A binder to this site on a phage tail assembly protein had to cover a patch of nonpolar side chains bordered by both acidic and basic ones. Burying such a patch releases ordered water, but any polar group buried with it needs a new partner. All structures and outcomes described here came from computation, and no affinity was measured.

Target sequence: MTTKKLPDYLKLNEQTGHIDITLARPLNVDGANVTVLRMREPTVADQEVAVDAAGSDASREIAMFANLCEVSPDQIRKMALRDYKRLQEAFVNFTI

Starting binder, a 92-residue minibinder: SRRLSPEERREKRAALLAAYDRARAALERAERGDLSELDRAVGDFKAVFLDVAYSVGRDEIANLLRSPSLIQVFIEQNSREEVDEFFDRITA

In the starting model, the binder's helices 3 and 4 laid L64, L65, L70, V73 and F74 on a surface centred on target F91, V92 and T95, and helix 5 reached target K4 and I96. This design was the first baseline. Each candidate was made from, and compared with, the best design up to that point.

The first candidate, E to D at position 60 with L to R at position 70, was predicted to be strongly deleterious. Binder E60 had made a backbone hydrogen bond to target Q47, and L70 had rested against target E61, Q88 and F91. No reliable complex was obtained. Burying a charge beside the aromatic ring was a plausible cause, although the mutations were not separated.

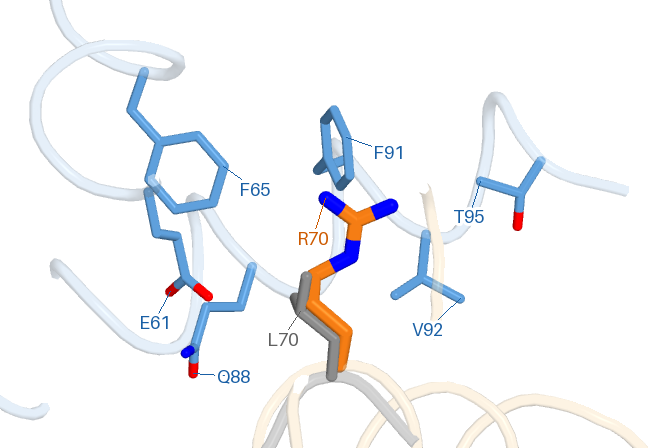
L to R at position 70, overlaid on the earlier pose near target E61, Q88 and F91, with the old side chain gray, the new one orange and target residues blue. Throughout, dashed lines are the polar contacts of just the one model drawn; the text goes by what most predictions agree on, which may be fewer bonds.

The calculation heavily disfavored S to Y at position 69 with V to K at position 73. In helix 4, S69 had hydrogen-bonded to target Q88, while V73 sat against target Q88, E89 and V92. The binding mode became uncertain, perhaps because two compact side chains had given way to much larger ones.

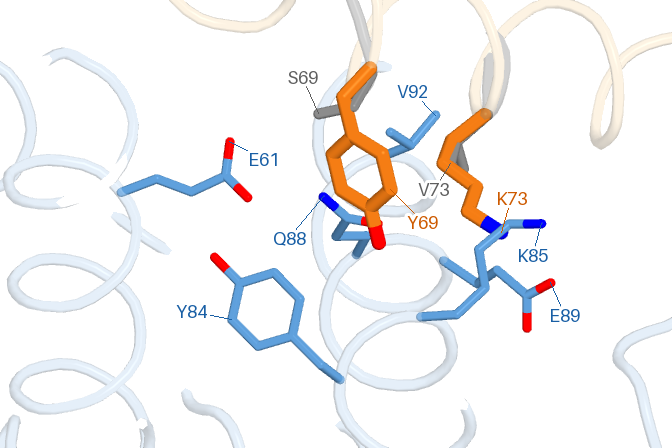
V to K at position 73 and S to Y at position 69, overlaid on the earlier pose near target Q88, E89 and V92.

Combining L to I at position 65, F to Y at 74, E to M at 76 and N to Q at 78 was predicted to be highly deleterious. The original residues had, respectively, touched target T95, touched V92, formed a salt bridge with K85 and hydrogen-bonded to K4. Methionine could not keep that ion pair, but without a dependable model no single mutation could be blamed.

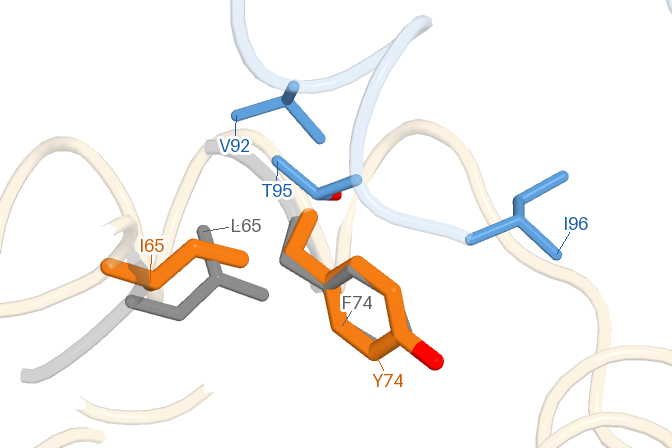
F to Y at position 74 and L to I at position 65, with target V92, T95 and I96.

L to N at position 64 with E to Y at position 76 was also strongly disfavored, and the binder could not be placed with confidence. L64, in helix 3, had lain against target Q47, F91 and T95. An amide probably suited this largely nonpolar spot poorly, and tyrosine removed the charge that had paired with target K85.

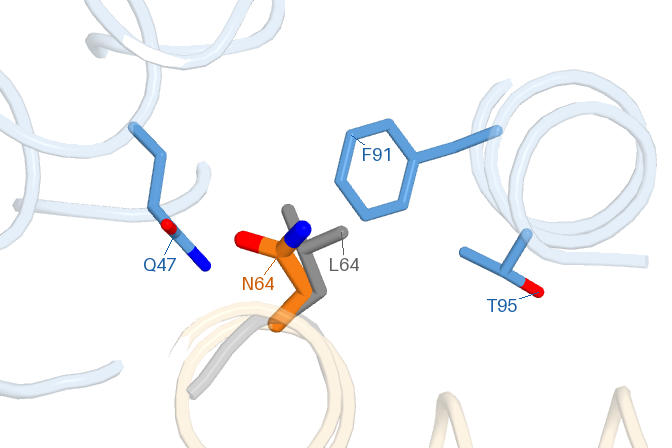
L to N at position 64, overlaid on the earlier pose with target Q47, F91 and T95.

The next candidate carried A to V at position 53, Y to R at 54, F to W at 74 and Q to H at 77, and was predicted to be beneficial. W74 kept the contact with target V92 and added a hydrogen bond to T95. H77 retained the backbone hydrogen bond to target K4, exchanged packing on E89 for packing on K4 and V92, and hydrogen-bonded to N93. Binder E82 also gained a salt bridge with target K4. Positions 53 and 54, in helix 2, made no lasting target contact. Rings that could both pack and hydrogen-bond offered a likely explanation, though neither was isolated. All four mutations entered the baseline.

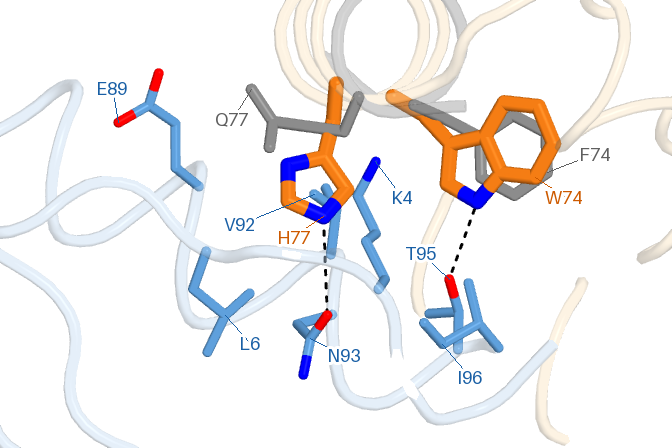
Q to H at position 77 and F to W at position 74, with target K4, V92, N93 and T95.

A large penalty was predicted for L to A at position 64, L to W at 65, S to A at 67 and F to I at 86. The leucines had covered target F91, V92 and T95, S67 had hydrogen-bonded to target E61, and F86 had only grazed target T95 and I96. Shrinking one leucine while enlarging its neighbour may have spoiled the fit, but no trustworthy complex emerged to show this.

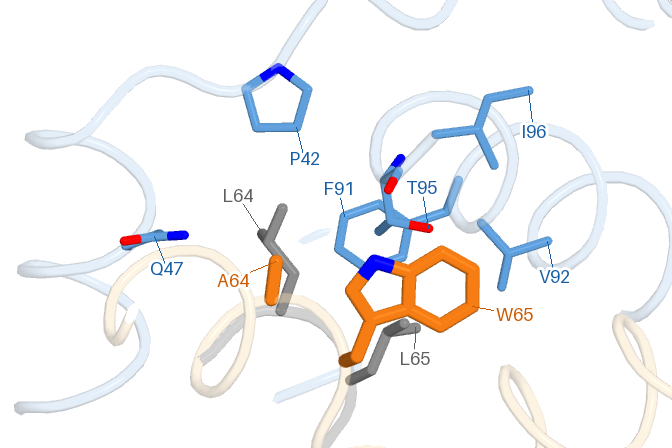
L to W at position 65 and L to A at position 64, overlaid on the earlier pose near target F91, V92 and T95.

L to T at position 64, L to F at 70, E to D at 85 and F to A at 86 were together sharply disfavored, leaving the orientation unresolved. Both leucines had contacted target F91, which a short threonine and a rigid ring might have fitted less well. The helix 5 mutations also altered residues that had touched target M1 and brushed I96.

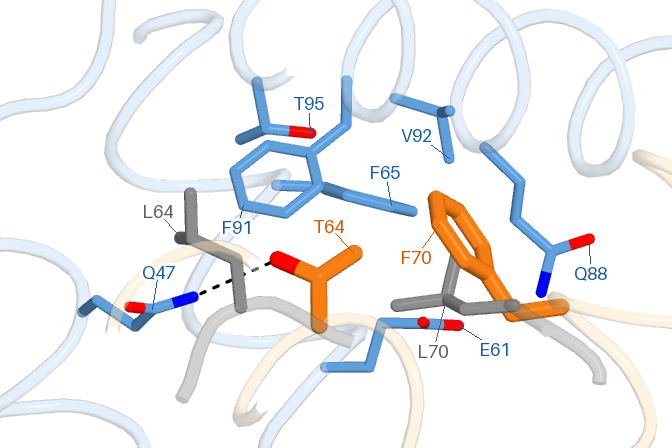
L to F at position 70 and L to T at position 64, with target Q47, E61, F91 and T95.

The calculation disfavored W to Y at position 74 with E to I at position 82. Y74 lay against target V92 and I96 but lacked the hydrogen bond to T95, and I82 scarcely reached target K4, where glutamate had formed a salt bridge. Binder L70 also lost contact with target E61. New contacts, from binder R66 to target D57 and from binder H77 to target P7, apparently did not compensate.

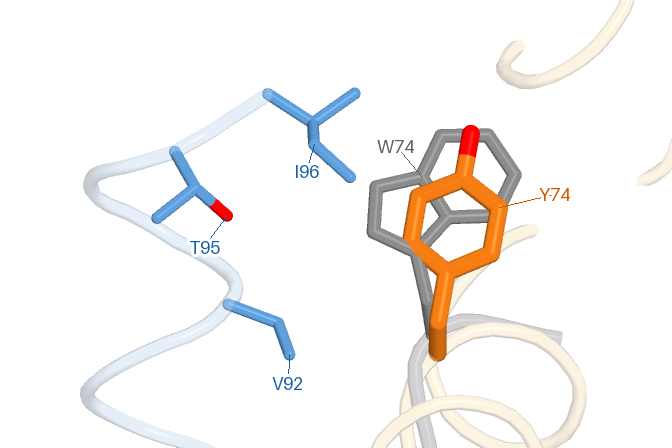
W to Y at position 74, with target V92, T95 and I96.

On its own, L to R at position 65 was predicted to be deleterious. The leucine had rested on target V92 and T95, and with arginine no clear binding mode was found. Those residues offered no counter-charge, which suggested a preference for a nonpolar side chain here.

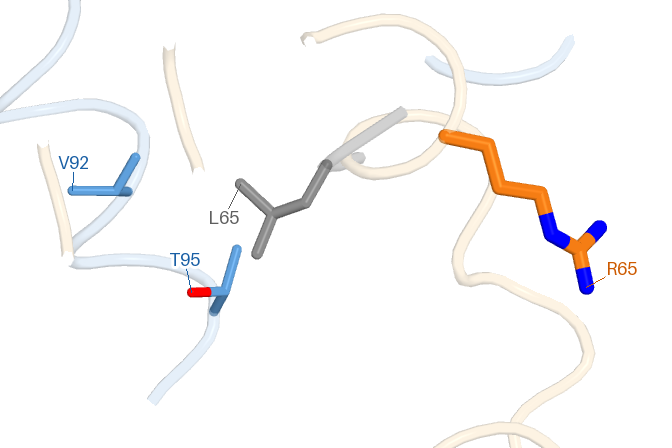
L to R at position 65, overlaid on the earlier pose with target V92 and T95.

L to F at position 50 with R to V at position 89 was favored by the calculation. Position 50, in helix 2, had no persistent target contact before or after, and V89 gave up the arginine's faint contact with target I96. The contacts did not explain the gain. Both mutations were carried into the baseline.

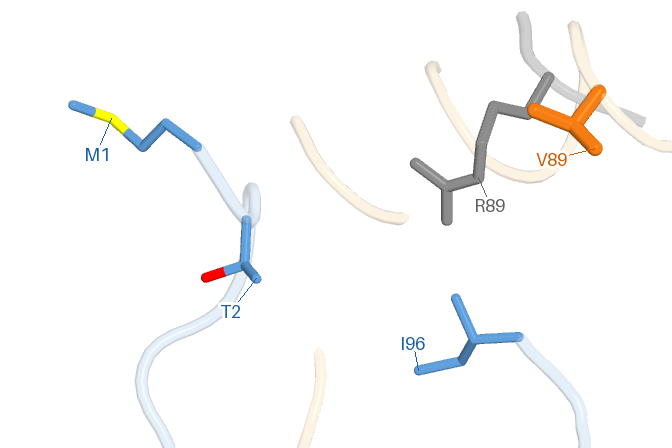
R to V at position 89, with target M1, T2 and I96.

The set of L to Q at position 64, S to Y at 69, E to Q at 76 and E to M at 85 was predicted to be severely deleterious. Binder E85 had no steady partner, but the other residues had packed on target F91, hydrogen-bonded to Q88 and paired with K85, respectively. The complex was poorly defined, consistent with a cost from making position 64 polar, 69 bulky or 76 neutral.

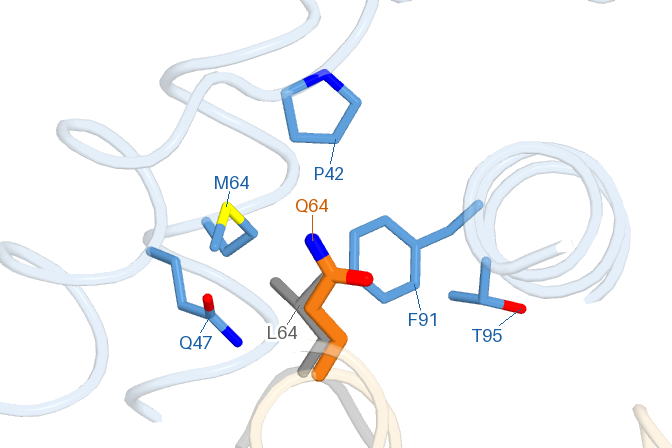
L to Q at position 64, with target Q47, F91 and T95.

S to F at position 69 with F to R at position 86 was strongly disfavored. F69 only skimmed target Q88, to which serine had hydrogen-bonded. R86 packed on target I96 but brought positive charge close to K4, and binder W74 lost its hydrogen bond to target T95. These changes seemed to outweigh added packing by binder I61 and I90 on target I96 and by binder H77 on target N93.

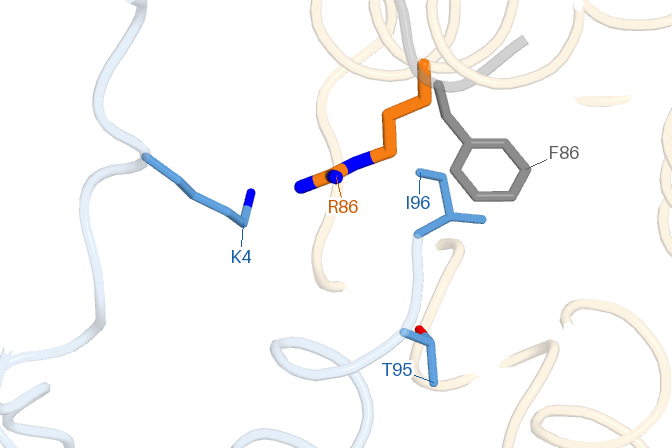
F to R at position 86, with target K4, T95 and I96.

S to P at position 5 was predicted to be neutral. This loop position lay away from the target with either residue. A salt bridge appeared between binder R66 and target D57 without evident benefit, and the baseline was kept.

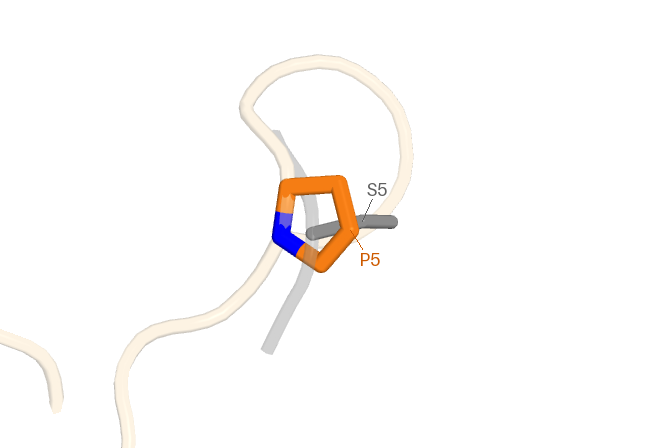
S to P at position 5, with no target residue near enough to be drawn.

The single mutation E to M at position 82 was predicted to be highly deleterious. Methionine packed against target T2 and K4 but could not reproduce the salt bridge to K4. Binder H77 also lost its backbone hydrogen bond to that lysine, and binder L64 left target T95. The carboxylate therefore appeared to anchor the target's N-terminal segment in a way that packing could not.

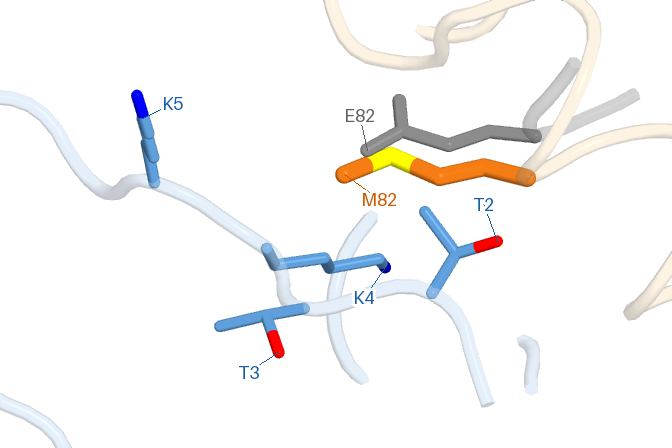
E to M at position 82, with target T2, T3, K4 and K5.

The calculation strongly disfavored E to K at position 60, L to N at 65, R to E at 66 and E to Y at 82, and gave no credible complex. Binder R66 had been near the like-charged target R60. Any relief from reversing its charge may have been swamped by removing the leucine on target T95 and the glutamate on target K4, or by disturbing binder E60 beside target Q47.

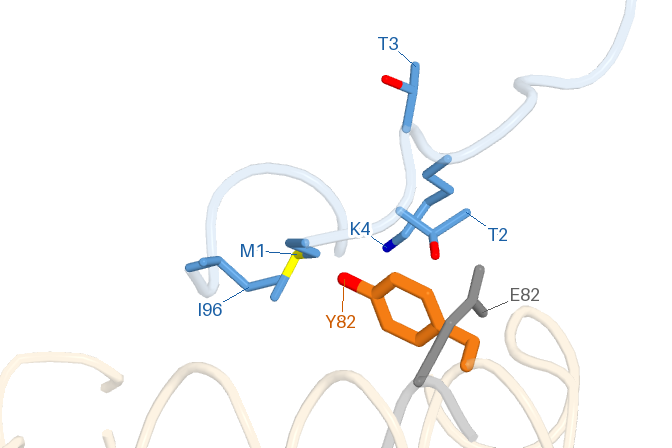
E to Y at position 82, with target T2, K4 and I96.

S to K at position 67 was by itself heavily disfavored. The serine, in the loop between helices 3 and 4, had hydrogen-bonded to target E61. Lysine might in principle have paired with that acid, yet the binder's placement became doubtful. Its length, or its charge near target R60, may have been responsible.

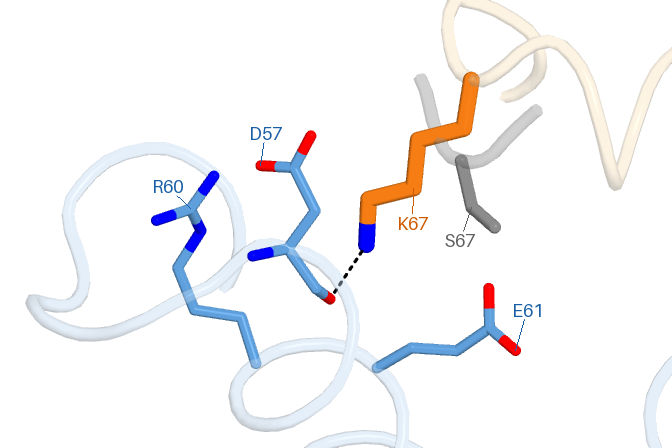
S to K at position 67, with target D57, R60 and E61.

R to N at position 66 was predicted to be strongly beneficial. Asparagine made no stable target contact, but the close approach of like charges to target R60 was gone, and binder I61 now packed on target T95. Relief of repulsion was a reasonable inference. Binder S67 lost its hydrogen bond to target E61, so that bond appeared dispensable. This candidate became the baseline.

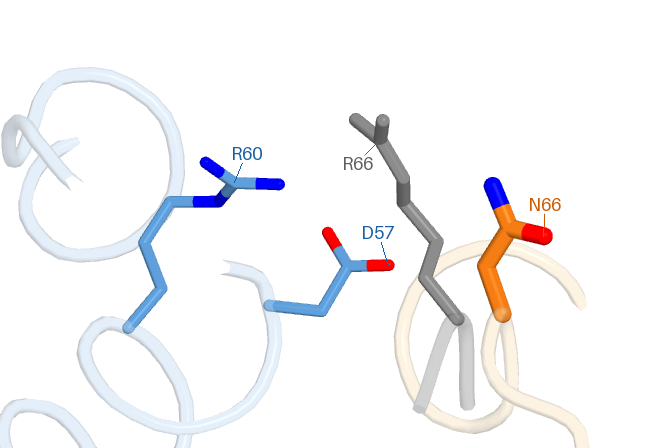
R to N at position 66, with target D57 and R60.

For N to G at position 63, the predicted effect was large and deleterious, with no well-defined complex. The asparagine had leaned on target Q47. Glycine removed that side chain and, being flexible, may also have destabilized helix 3.

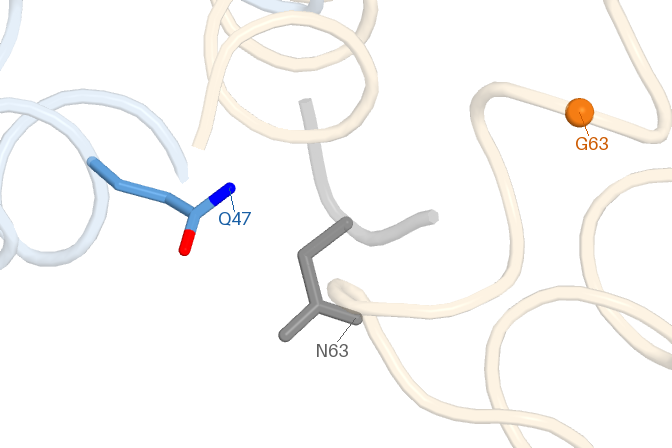
N to G at position 63, overlaid on the earlier pose with target Q47.

L to G at position 65 with E to L at position 82 was likewise strongly disfavored and could not be modelled reliably. The pair removed the side chain covering target V92 and T95 and the charge paired with target K4. Both positions had already proved sensitive to single mutations, so either could have contributed.

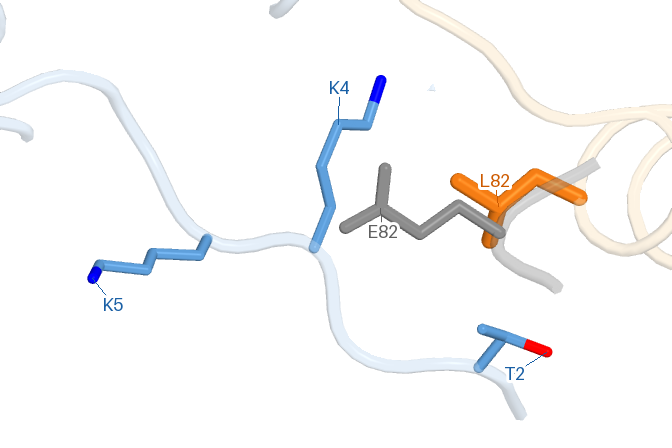
E to L at position 82, with target T2, K4 and K5.

The best design overall was the candidate that introduced N66, which also carried F50, V53, R54, W74, H77 and V89. The calculation favored it greatly over the start and modelled its interface with confidence.

Final sequence: SRRLSPEERREKRAALLAAYDRARAALERAERGDLSELDRAVGDFKAVFFDVVRSVGRDEIANLLNSPSLIQVWIEHNSREEVDEFFDVITA

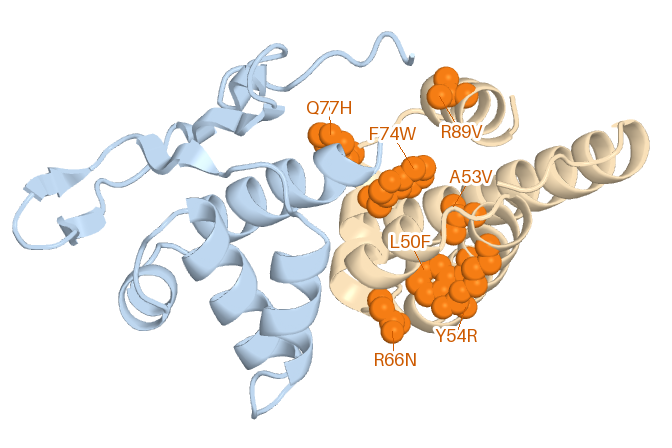
The whole final complex, with the target pale blue, the binder pale orange and side chains that differ from the start as orange spheres.

The predictions favored an aliphatic core of binder L64, L65, L70 and V73, joined by I61, over target F91, V92, T95 and their neighbours. Every candidate that altered one of the first four was disfavored, although only position 65 was tested alone. Beside this core, the preferred residues were rings able to pack and hydrogen-bond, with W74 reaching target T95 and H77 reaching target N93. At the rim, the calculation favored an acid at binder position 82 for target K4 and, on less direct evidence, another at 76 for target K85. It also preferred N63 against target Q47, a small serine at 67 and a neutral asparagine at 66. The features to avoid were polar or charged side chains in the core, glycine in helix 3, aromatic bulk at 69, nonpolar replacements at 82, and added positive charge near target R60 or K4.